# Nanobody substitutions against a conjugative transposon-like helix-turn-helix protein

The target was a helix-turn-helix conjugative transposon-like domain-containing protein from Eubacteriales.

Target sequence, possibly a single domain: MVPEIYQGIVAYQSGDSTAAWTLVQKFTPLLKHYAFILHREDGFEDLQCYFLSLLKTLSLERLSSTSDGAIIKYIAISMHIFVFSLQTSFFRLWLDIIEGGFRL

Starting nanobody, numbered sequentially: QVQLQESGGGLVQPGGSLRLSCAASGSISSFINMGWYRQAPGKQRELVAAIIVADLKVYADSVKGRFTISRDNAKNTVYLQMNSLKPEDTAVYYCTALIEEDLEWYWGQGTQVTVSS

The two are predicted to dock like this:
């Protein structure tokens, strides 16, 4: 049996937009987790956009495993890195504002 | 508590049009994702149309070119414009949406659409 998430990503990359809807529903718990951590306006929306972009550009032929567990792990790691980079950028901008000016 | 309510269903002749509406109450928060499903008697519920963030619209093959999904964020409302209706479109239509306030999926009660001469 071909893994369900793998099949969904293949379909999405092949232009089947309904696969995008199914994948977002499947990964909603993961997206909510990081939206809670990110804790900013439009956080879930940004994560969803990144998630879909990640799935569209993922090089399936380079994966060592196509099991659902392996793909979930890859996506979770990628989401973690993305959230960290967003928090760093947002925090820097906030510090500039609080310090009363345009010090940088 | 967020509640979704569909409206606009009814009886229409083949070739006719209907516009379904789905409004949220109990929240001022925006829809993040929203969709329409339908279920005909004896069949499984199927996706008809959806909007994913950034206004990405999705349609089932059976409705492409005939149905249009749209939204009005100011009113927390999603629409399904159904044109060139066929007897095969007869079903209960359900609205679903992911709401920003609590990041939860909600479902409406359904509205009957009947296409018959």
């Amino acid at each position: 049996m071909v893994p369900e998430i793998y099949q969904g990503i293949v379909a999405y990359q092949s232009g089947d937009s309904t696969a995008a809807w199914t994948l977002v529903q499947k990964f909603t718990p993961l997206l909510k987790h990081y939206a809670f951590i990110l804790h900013r306006e439009d956080g879930f929306e940004d994560l969803q956009c990144y998630f879909l972009s990640l799935l569209k550009t993922l090089s399936l032929e380079r994966l060592s495993s196509t099991s659902d567990g392996a793909i979930i792990k890859y996506i979770a790691i990628s989401m973690h890195i993305f959230v960290f980079s967003l928090q760093t950028s947002f925090f820097r901008l906030w510090l500039d504002i609080i310090e009363g000016g345009f010090r940088l | 508590q967020v509640q979704l309510q569909e409206s606009g269903g009814g009886l229409v002749q083949p070739g006719g049009s209907l516009r379904l509406s789905c409004a949220a109450s109990g929240s001022i928060s925006s829809f993040i994702n929203m969709g329409w499903y339908r279920q005909a008697p004896g069949k499984q519920r199927e996706l008809v149309a959806a909007i994913i963030v950034a206004d990405l619209k999705v349609y089932a093959d059976s409705v492409k070119g005939r149905f249009t999904i749209s939204r009005d964020n100011a009113k927390n409302t999603v629409y399904l414009q159904m044109n060139s209706l066929k007897p095969e479109d007869t079903a209960v239509y359900y609205c679903t949406a992911l709401i920003e306030e609590d990041l939860e999926w909600y479902w409406g009660q359904g509205t009957q659409v009947t296409v018959s001469s």

All structures and binding outcomes here are in silico predictions from a model's assessment of the interface, not measurements.

## CDR1 and its CDR2 neighbors

Trial 1 made the substitution Asn33Tyr in the binder's CDR1, and the calculation strongly disfavored it. Asn33 had rested against target Trp21 while hydrogen bonding to target Gln48. With tyrosine there, the nanobody could no longer be placed with confidence. A small amide can make a polar contact right beside an indole ring, and a rigid phenol probably could not reproduce that fit. The starting design remained the running best.

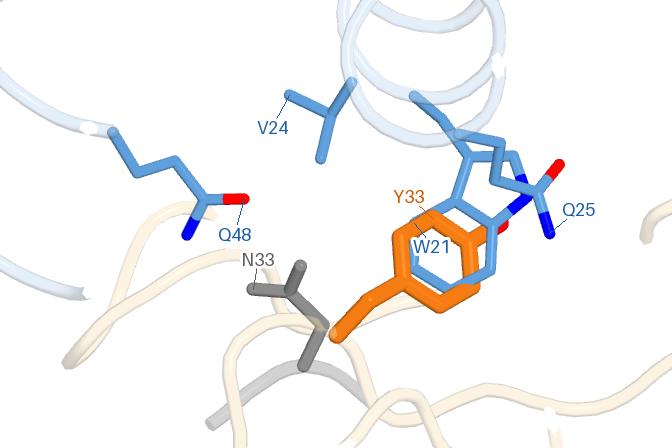
Asn33Tyr laid onto the earlier pose near target Trp21 and Gln48, with the old side chain gray, the new one orange and target residues blue. The close-ups each come from a single predicted structure, whose polar contacts are dashed; some don't hold up in repeat predictions, and the text doesn't count them.

Trial 2, Asn33Leu/Gly35Glu, was also strongly disfavored and gave no reliable pose. Leucine is close to asparagine in size, but its side chain cannot hydrogen bond to target Gln48. Gly35, also in CDR1, had only grazed target Trp21, and glutamate added both bulk and charge beside that ring. Either substitution could have been responsible.

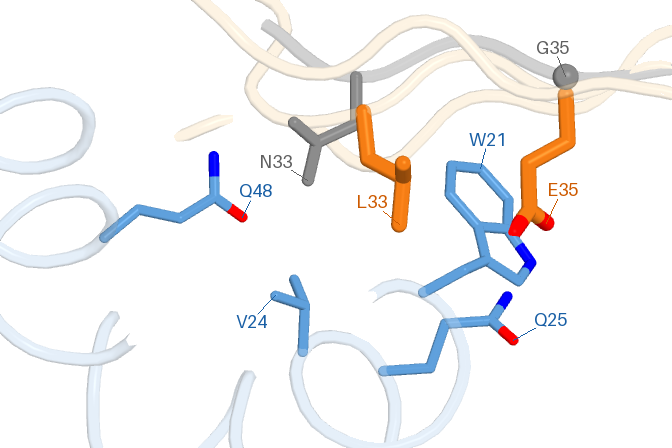
Asn33Leu/Gly35Glu overlaid on the earlier pose, with target Trp21, Val24, Gln25 and Gln48.

In trial 3, the calculation came down heavily against Ile32Gly/Gly35Tyr. The binder's Ile32 had lain against target Phe44 and Glu45, and glycine left no side chain to cover them. Tyrosine at 35 meanwhile introduced a large ring near target Trp21. No dependable complex emerged, so lost packing and possible crowding could not be told apart.

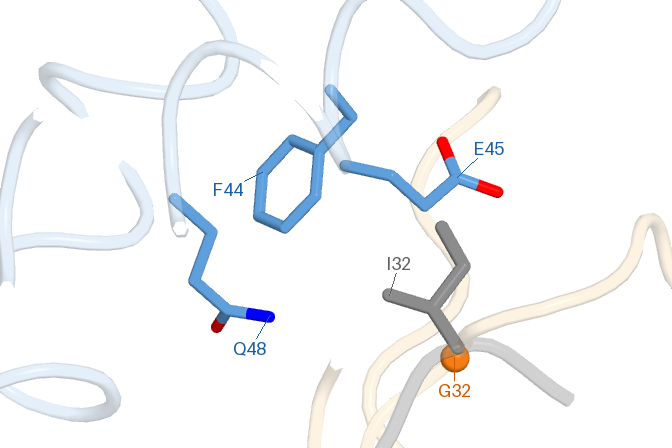
Ile32Gly placed on the earlier pose beside target Phe44, Glu45 and Gln48.

Trial 4 paired CDR1 and CDR2 in Met34Val/Ala50Phe, which was strongly disfavored. Met34 had made only marginal contact with target Trp21, whereas the methyl of Ala50 sat directly against it. The variant had no convincing pose. Aromatic rings often stack well, but they need space, and I suspect phenylalanine had too little here.

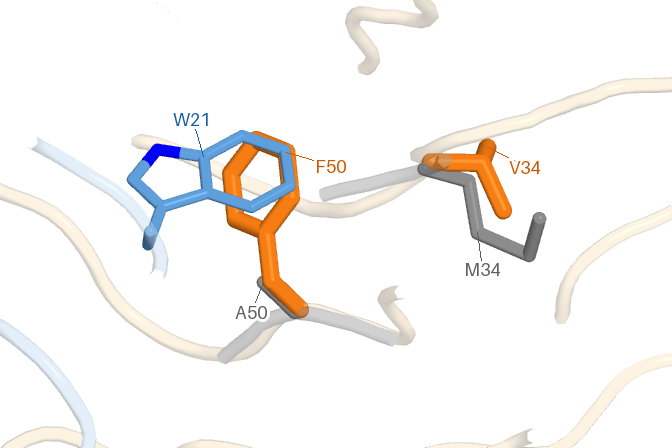
Met34Val/Ala50Phe superimposed on the earlier pose at target Trp21.

Asn33Gln/Val53Leu, in trial 5, was disfavored by a wide margin. Each substitution kept the chemistry and added one carbon. Asn33 had linked target Trp21 and Gln48, while Val53 in CDR2 had nestled against target Glu45, Gln48 and Cys49. The binding mode became uncertain, suggesting that extra length was awkward in at least one of these places.

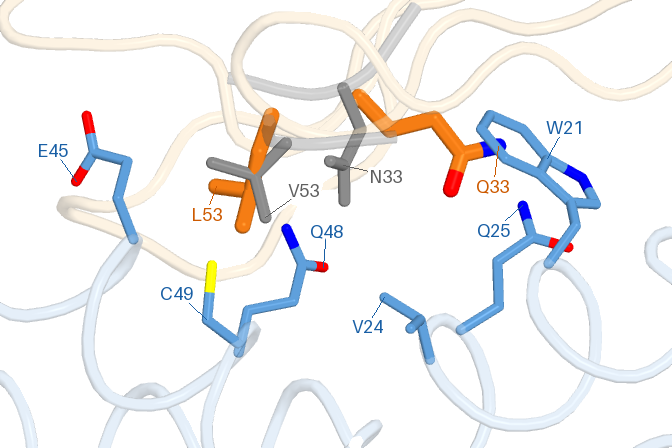
Asn33Gln/Val53Leu laid onto the earlier pose, with target Trp21, Glu45, Gln48 and Cys49.

Trial 6 tested Asn33Lys alone, and the calculation strongly disfavored it. Lysine can donate hydrogen bonds, yet the contacts Asn33 had made with target Trp21 and Gln48 gave way to an unresolved pose. As with tyrosine, the ability to hydrogen bond was apparently insufficient without the right reach and shape.

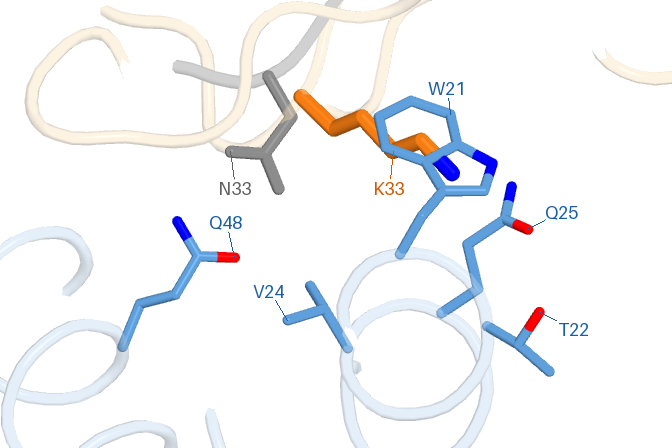
Asn33Lys overlaid on the earlier pose near target Trp21, Gln25 and Gln48.

The calculation was sharply against trial 7, Ile52Gln. This CDR2 isoleucine had fitted against target Ala20, Trp21 and Gln48, and the glutamine variant could not be positioned reliably. An amide gives up favorable contact with water when buried, so it was probably a poor match for this largely nonpolar patch. The starting design was still the running best.

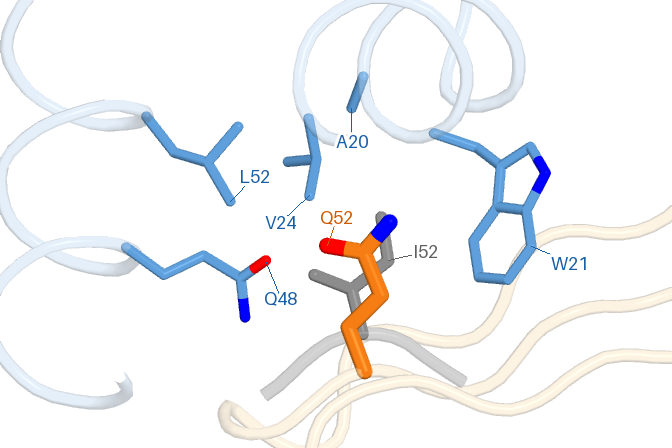
Ile52Gln placed on the earlier pose among target Ala20, Trp21, Val24, Gln48 and Leu52.

## CDR2 and the target's acidic patch

Trial 8 introduced Ala54Arg/Tyr59Phe in CDR2, and the calculation favored it. Ala54 had merely brushed target Cys49, but arginine reached target Asp46 and formed a salt bridge. Binder position 59 stayed in faint contact with target Thr18 with or without its hydroxyl. The new charge pair was the likelier explanation, although the substitutions were not tested singly. Both were carried forward in the new running best.

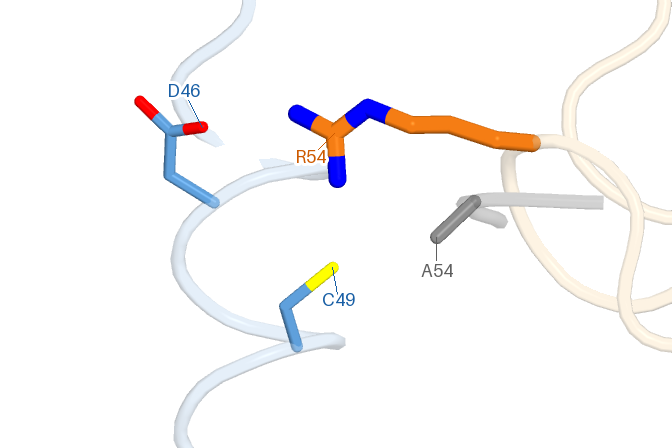
Ala54Arg with target Asp46 and Cys49.

Trial 9, Ala50Arg/Lys57Phe, was heavily disfavored by the calculation, and no trustworthy pose remained. Arginine replaced the methyl that had met target Trp21, while phenylalanine replaced a CDR2 lysine that had only skimmed target Ser17. The pairing left the cause open, but a large side chain at 50 had again accompanied a steep decline, consistent with limited room beside the indole.

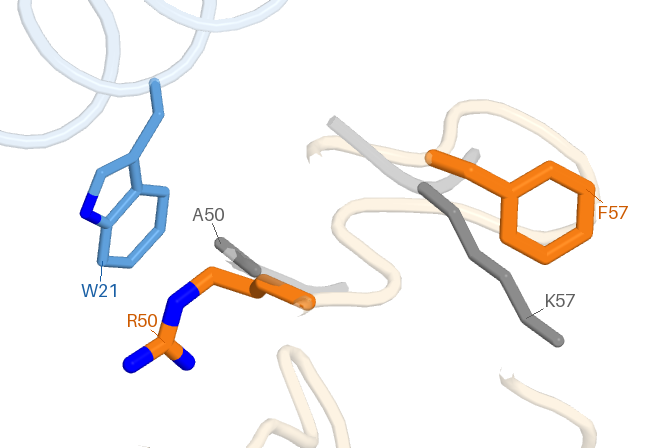
Ala50Arg/Lys57Phe in close-up with target Trp21.

The calculation was indifferent to Phe59Tyr/Glu100Tyr in trial 10. Glu100, in CDR3, had sat near the like charges of target Asp42 and Glu45. Tyrosine removed that apparent repulsion but made only glancing contact with target Glu41, Asp42 and Glu45. Restoring Tyr59 left its slight contact with target Thr18 unchanged. The repulsion may have cost little, perhaps because water screened it. Neither substitution was kept.

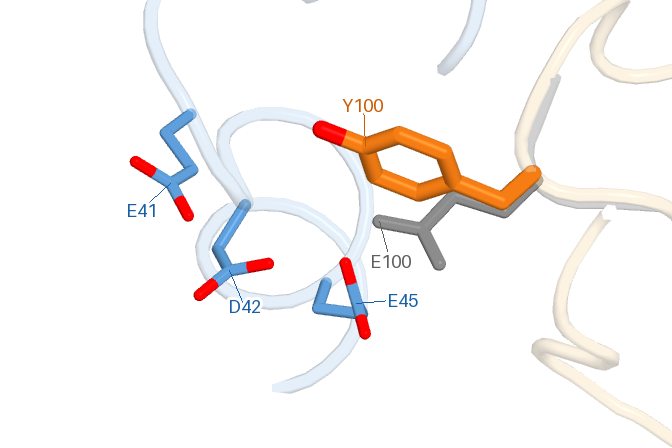
Glu100Tyr beside target Glu41, Asp42 and Glu45.

Trial 11 made the single substitution Ala50Gly, which was favored by the calculation. Without its methyl, position 50 went from pressing against target Trp21 to scarcely reaching it. Farther away, binder Asp102 gained a backbone hydrogen bond to target Lys32. One reading is that the extra room let the nanobody settle more comfortably around the indole, which would also fit the results with phenylalanine and arginine. Gly50 joined Arg54 and Phe59 in the running best.

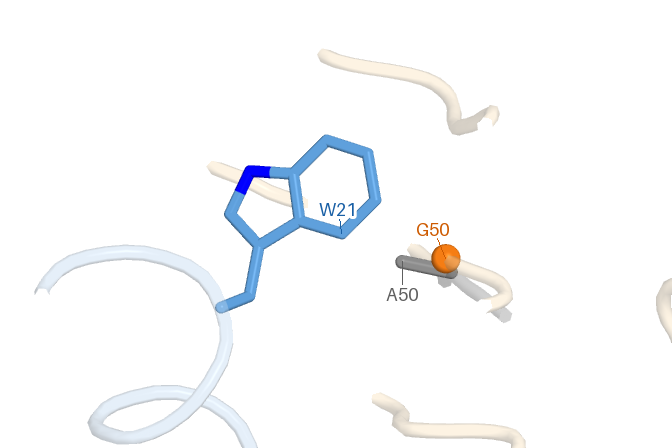
Ala50Gly next to target Trp21.

## CDR3 and the surface around target Lys32 and Phe44

In trial 12, Asn33Gln/Asp102Lys was disfavored by the calculation. Unlike in trial 5, the Gln33 variant held a pose, keeping both the contact with target Trp21 and the hydrogen bond to target Gln48. Lys102 in CDR3 likewise kept the backbone hydrogen bond to target Lys32.

Elsewhere, binder Val53 gained contact with target Glu45 and binder Arg54 with target Cys49, while binder Glu100 was no longer close to the acidic patch. These contacts did not explain the decline. A strained fit of the longer amide or a new positive charge near target Lys32 might have contributed. The running best stood.

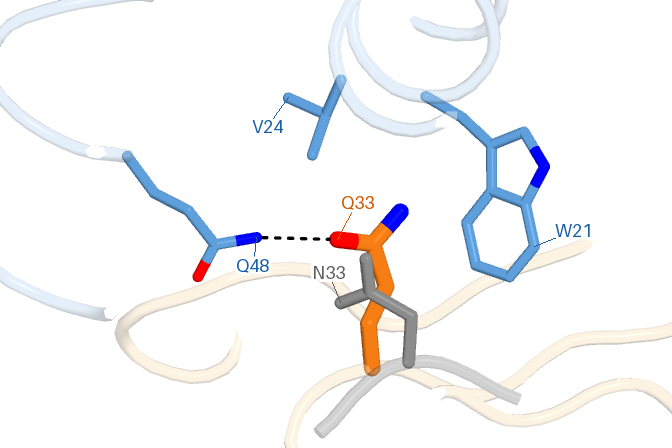
Asn33Gln with target Trp21, Val24 and Gln48.

The calculation also disfavored trial 13, Leu98Arg. This CDR3 leucine had leaned on target Phe44, and arginine kept that contact while adding a hydrogen bond to target Thr28. Binder Trp105 also gained a hydrogen bond to target Gln25, and binder Val58 met target Trp21.

However, binder Tyr37 lost its hydrogen bond to target Gln25, binder Thr96 came away from target Trp21, and binder Asp102 lost its backbone bond to target Lys32. Accommodating the long, charged side chain seems to have unsettled an arrangement that suited compact leucine, so Leu98 stayed.

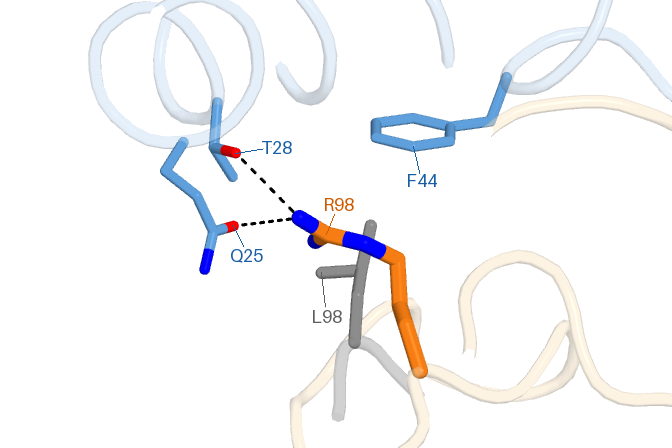
Leu98Arg among target Gln25, Thr28 and Phe44.

Trial 14 combined Thr96Gly/Leu98Tyr in CDR3 and was strongly disfavored. Thr96 had touched target Trp21, whereas glycine made no consistent contact. Tyr98 lay against target Thr28 instead of target Phe44. The hydrogen bonds from binder Tyr37 and Asp102 disappeared again, as did the packing of binder Trp105 against target Gln25.

Binder Val58 reached target Trp21 and binder Leu103 made a backbone bond to target Lys32, evidently without compensating. Both replacements for Leu98 had now come with similar disruption nearby, though glycine may have added to it here by loosening the backbone.

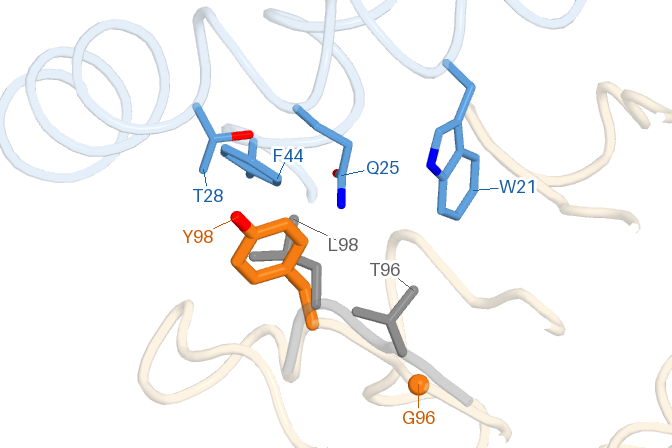
Thr96Gly/Leu98Tyr with target Trp21, Gln25, Thr28 and Phe44.

Ile51Val/Leu103Phe, trial 15, was neither favored nor disfavored. Position 51 in CDR2 stayed on the fringe of target Trp21. In CDR3, Phe103 retained leucine's contacts with target Lys32 and Phe44 and extended to target Ala35 and Phe36, while binder Asp102 lost its backbone hydrogen bond. This site appeared to have room for a ring, but the wider contact brought no net predicted gain, and the pair was not retained.

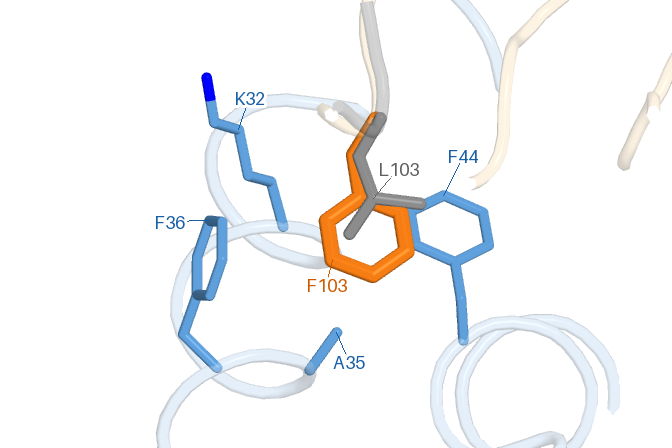
Leu103Phe against target Lys32, Ala35, Phe36 and Phe44.

## Around target Trp21 and Gln48

Trial 16, Asn33Arg/Ile52Leu, was disfavored by the calculation. Arg33 kept a hydrogen bond to target Gln48 and formed a salt bridge with target Glu45, but gave up asparagine's contact with target Trp21. Leu52 still covered target Ala20 and Trp21 and added target Val24. Binder Ile32 lost contact with target Glu45, and binder Glu100 again ended up away from the acidic patch.

The lost packing may have outweighed the salt bridge, although a cost from reshaping residue 52 could not be excluded. Neither substitution was carried forward.

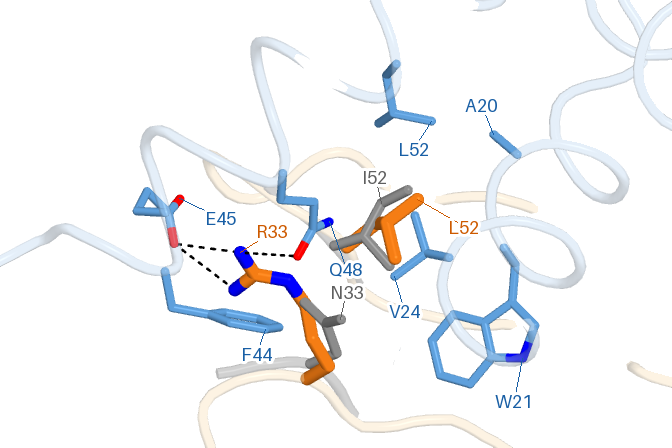
Asn33Arg/Ile52Leu with target Ala20, Trp21, Val24, Glu45 and Gln48.

For Ile51Val/Thr96Leu in trial 17, the calculation showed no real preference. Val51 remained peripheral to target Trp21. Leu96 exchanged threonine's packing against that ring for light contact with target Trp21 and Gln25. Close contact from binder position 96 therefore seemed dispensable, making its loss alone an unlikely explanation for trial 14. The running best was unchanged.

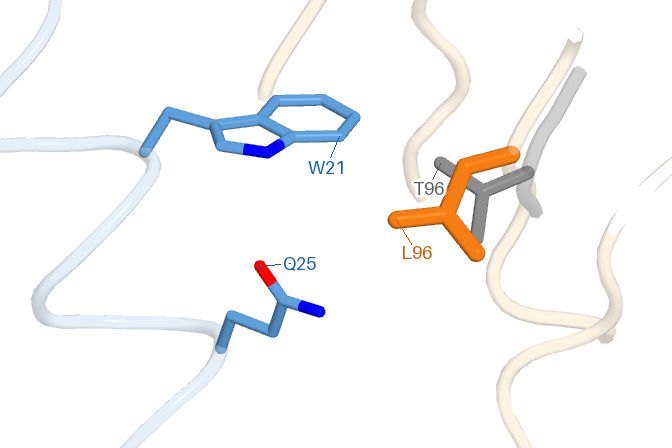
Thr96Leu near target Trp21 and Gln25.

Trial 18 brought together Met34Val/Val53Gly, and the calculation favored the pair. Val34, like methionine, only grazed target Trp21. Val53 had rested on target Gln48, which glycine hardly reached. Around them, binder Ile52 regained contact with target Gln48, binder Val58 met target Trp21, and binder Phe59 made a backbone hydrogen bond to target Ser17. The backbone bond from binder Asp102 was lost.

Removing the side chain at 53 may have let CDR2 sit closer to the target, though Val34 could also have contributed. Its tolerance here pointed toward Phe50 as the problem in trial 4. Both substitutions were kept.

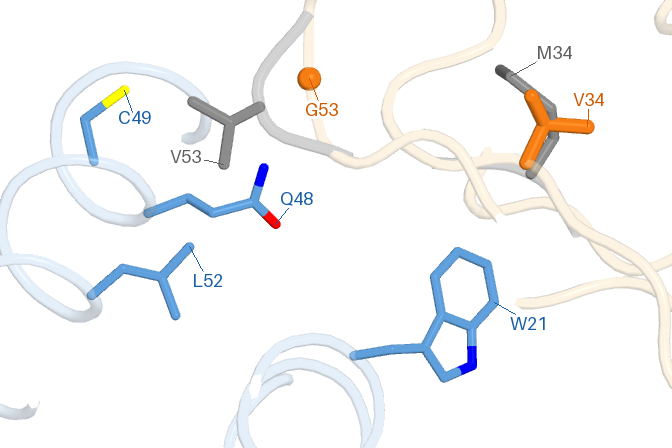
Met34Val/Val53Gly with target Trp21, Gln48, Cys49 and Leu52.

## The final interface

The overall best was the trial 18 design, carrying Met34Val/Ala50Gly/Val53Gly/Ala54Arg/Tyr59Phe. The calculation strongly favored it over the starting nanobody, and its interface was predicted with confidence.

Final sequence: QVQLQESGGGLVQPGGSLRLSCAASGSISSFINVGWYRQAPGKQRELVAGIIGRDLKVFADSVKGRFTISRDNAKNTVYLQMNSLKPEDTAVYYCTALIEEDLEWYWGQGTQVTVSS

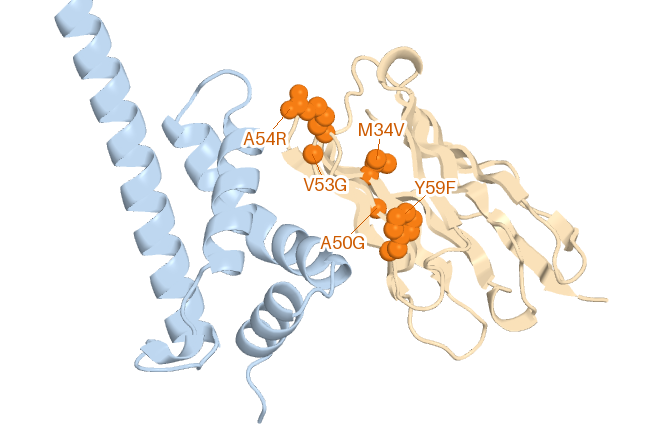
The final complex, with the target pale blue, the binder pale orange and side chains that differ from the start shown as orange spheres.

## What the predictions favor against this target

The predictions favored a binder that enclosed target Trp21 without crowding it. Binder Asn33, Ile52, Val58, Thr96 and Trp105 surrounded the ring, along with framework Tyr37 and Leu47. Tyr37 also hydrogen bonded to target Trp21 and Gln25, and Trp105 to target Thr28. Position 33 did best with a short amide reaching target Gln48, position 52 with a branched hydrophobic side chain, and position 50 with glycine. Glycine at 53 was also favored, though only tested together with Val34.

Target Phe44 was covered by the nonpolar binder residues Ile32, Leu98 and Leu103, with leucine preferred at 98 and phenylalanine apparently tolerated at 103. Binder Glu104 supplied a salt bridge to target Lys32. Arg54 was part of a favored pair, but its bridge to target Asp46 was not among the final design's main contacts, so its role was less certain.

The calculation argued against replacing Asn33, making position 52 polar, or putting arginine at 98. Bulky residues at 35, 50 and 98 also look risky, although most of that evidence came from paired substitutions. Extra hydrogen bonds, salt bridges or contact area did not reliably improve predicted binding, so the safer approach is to preserve the existing packing and leave target Trp21 enough room.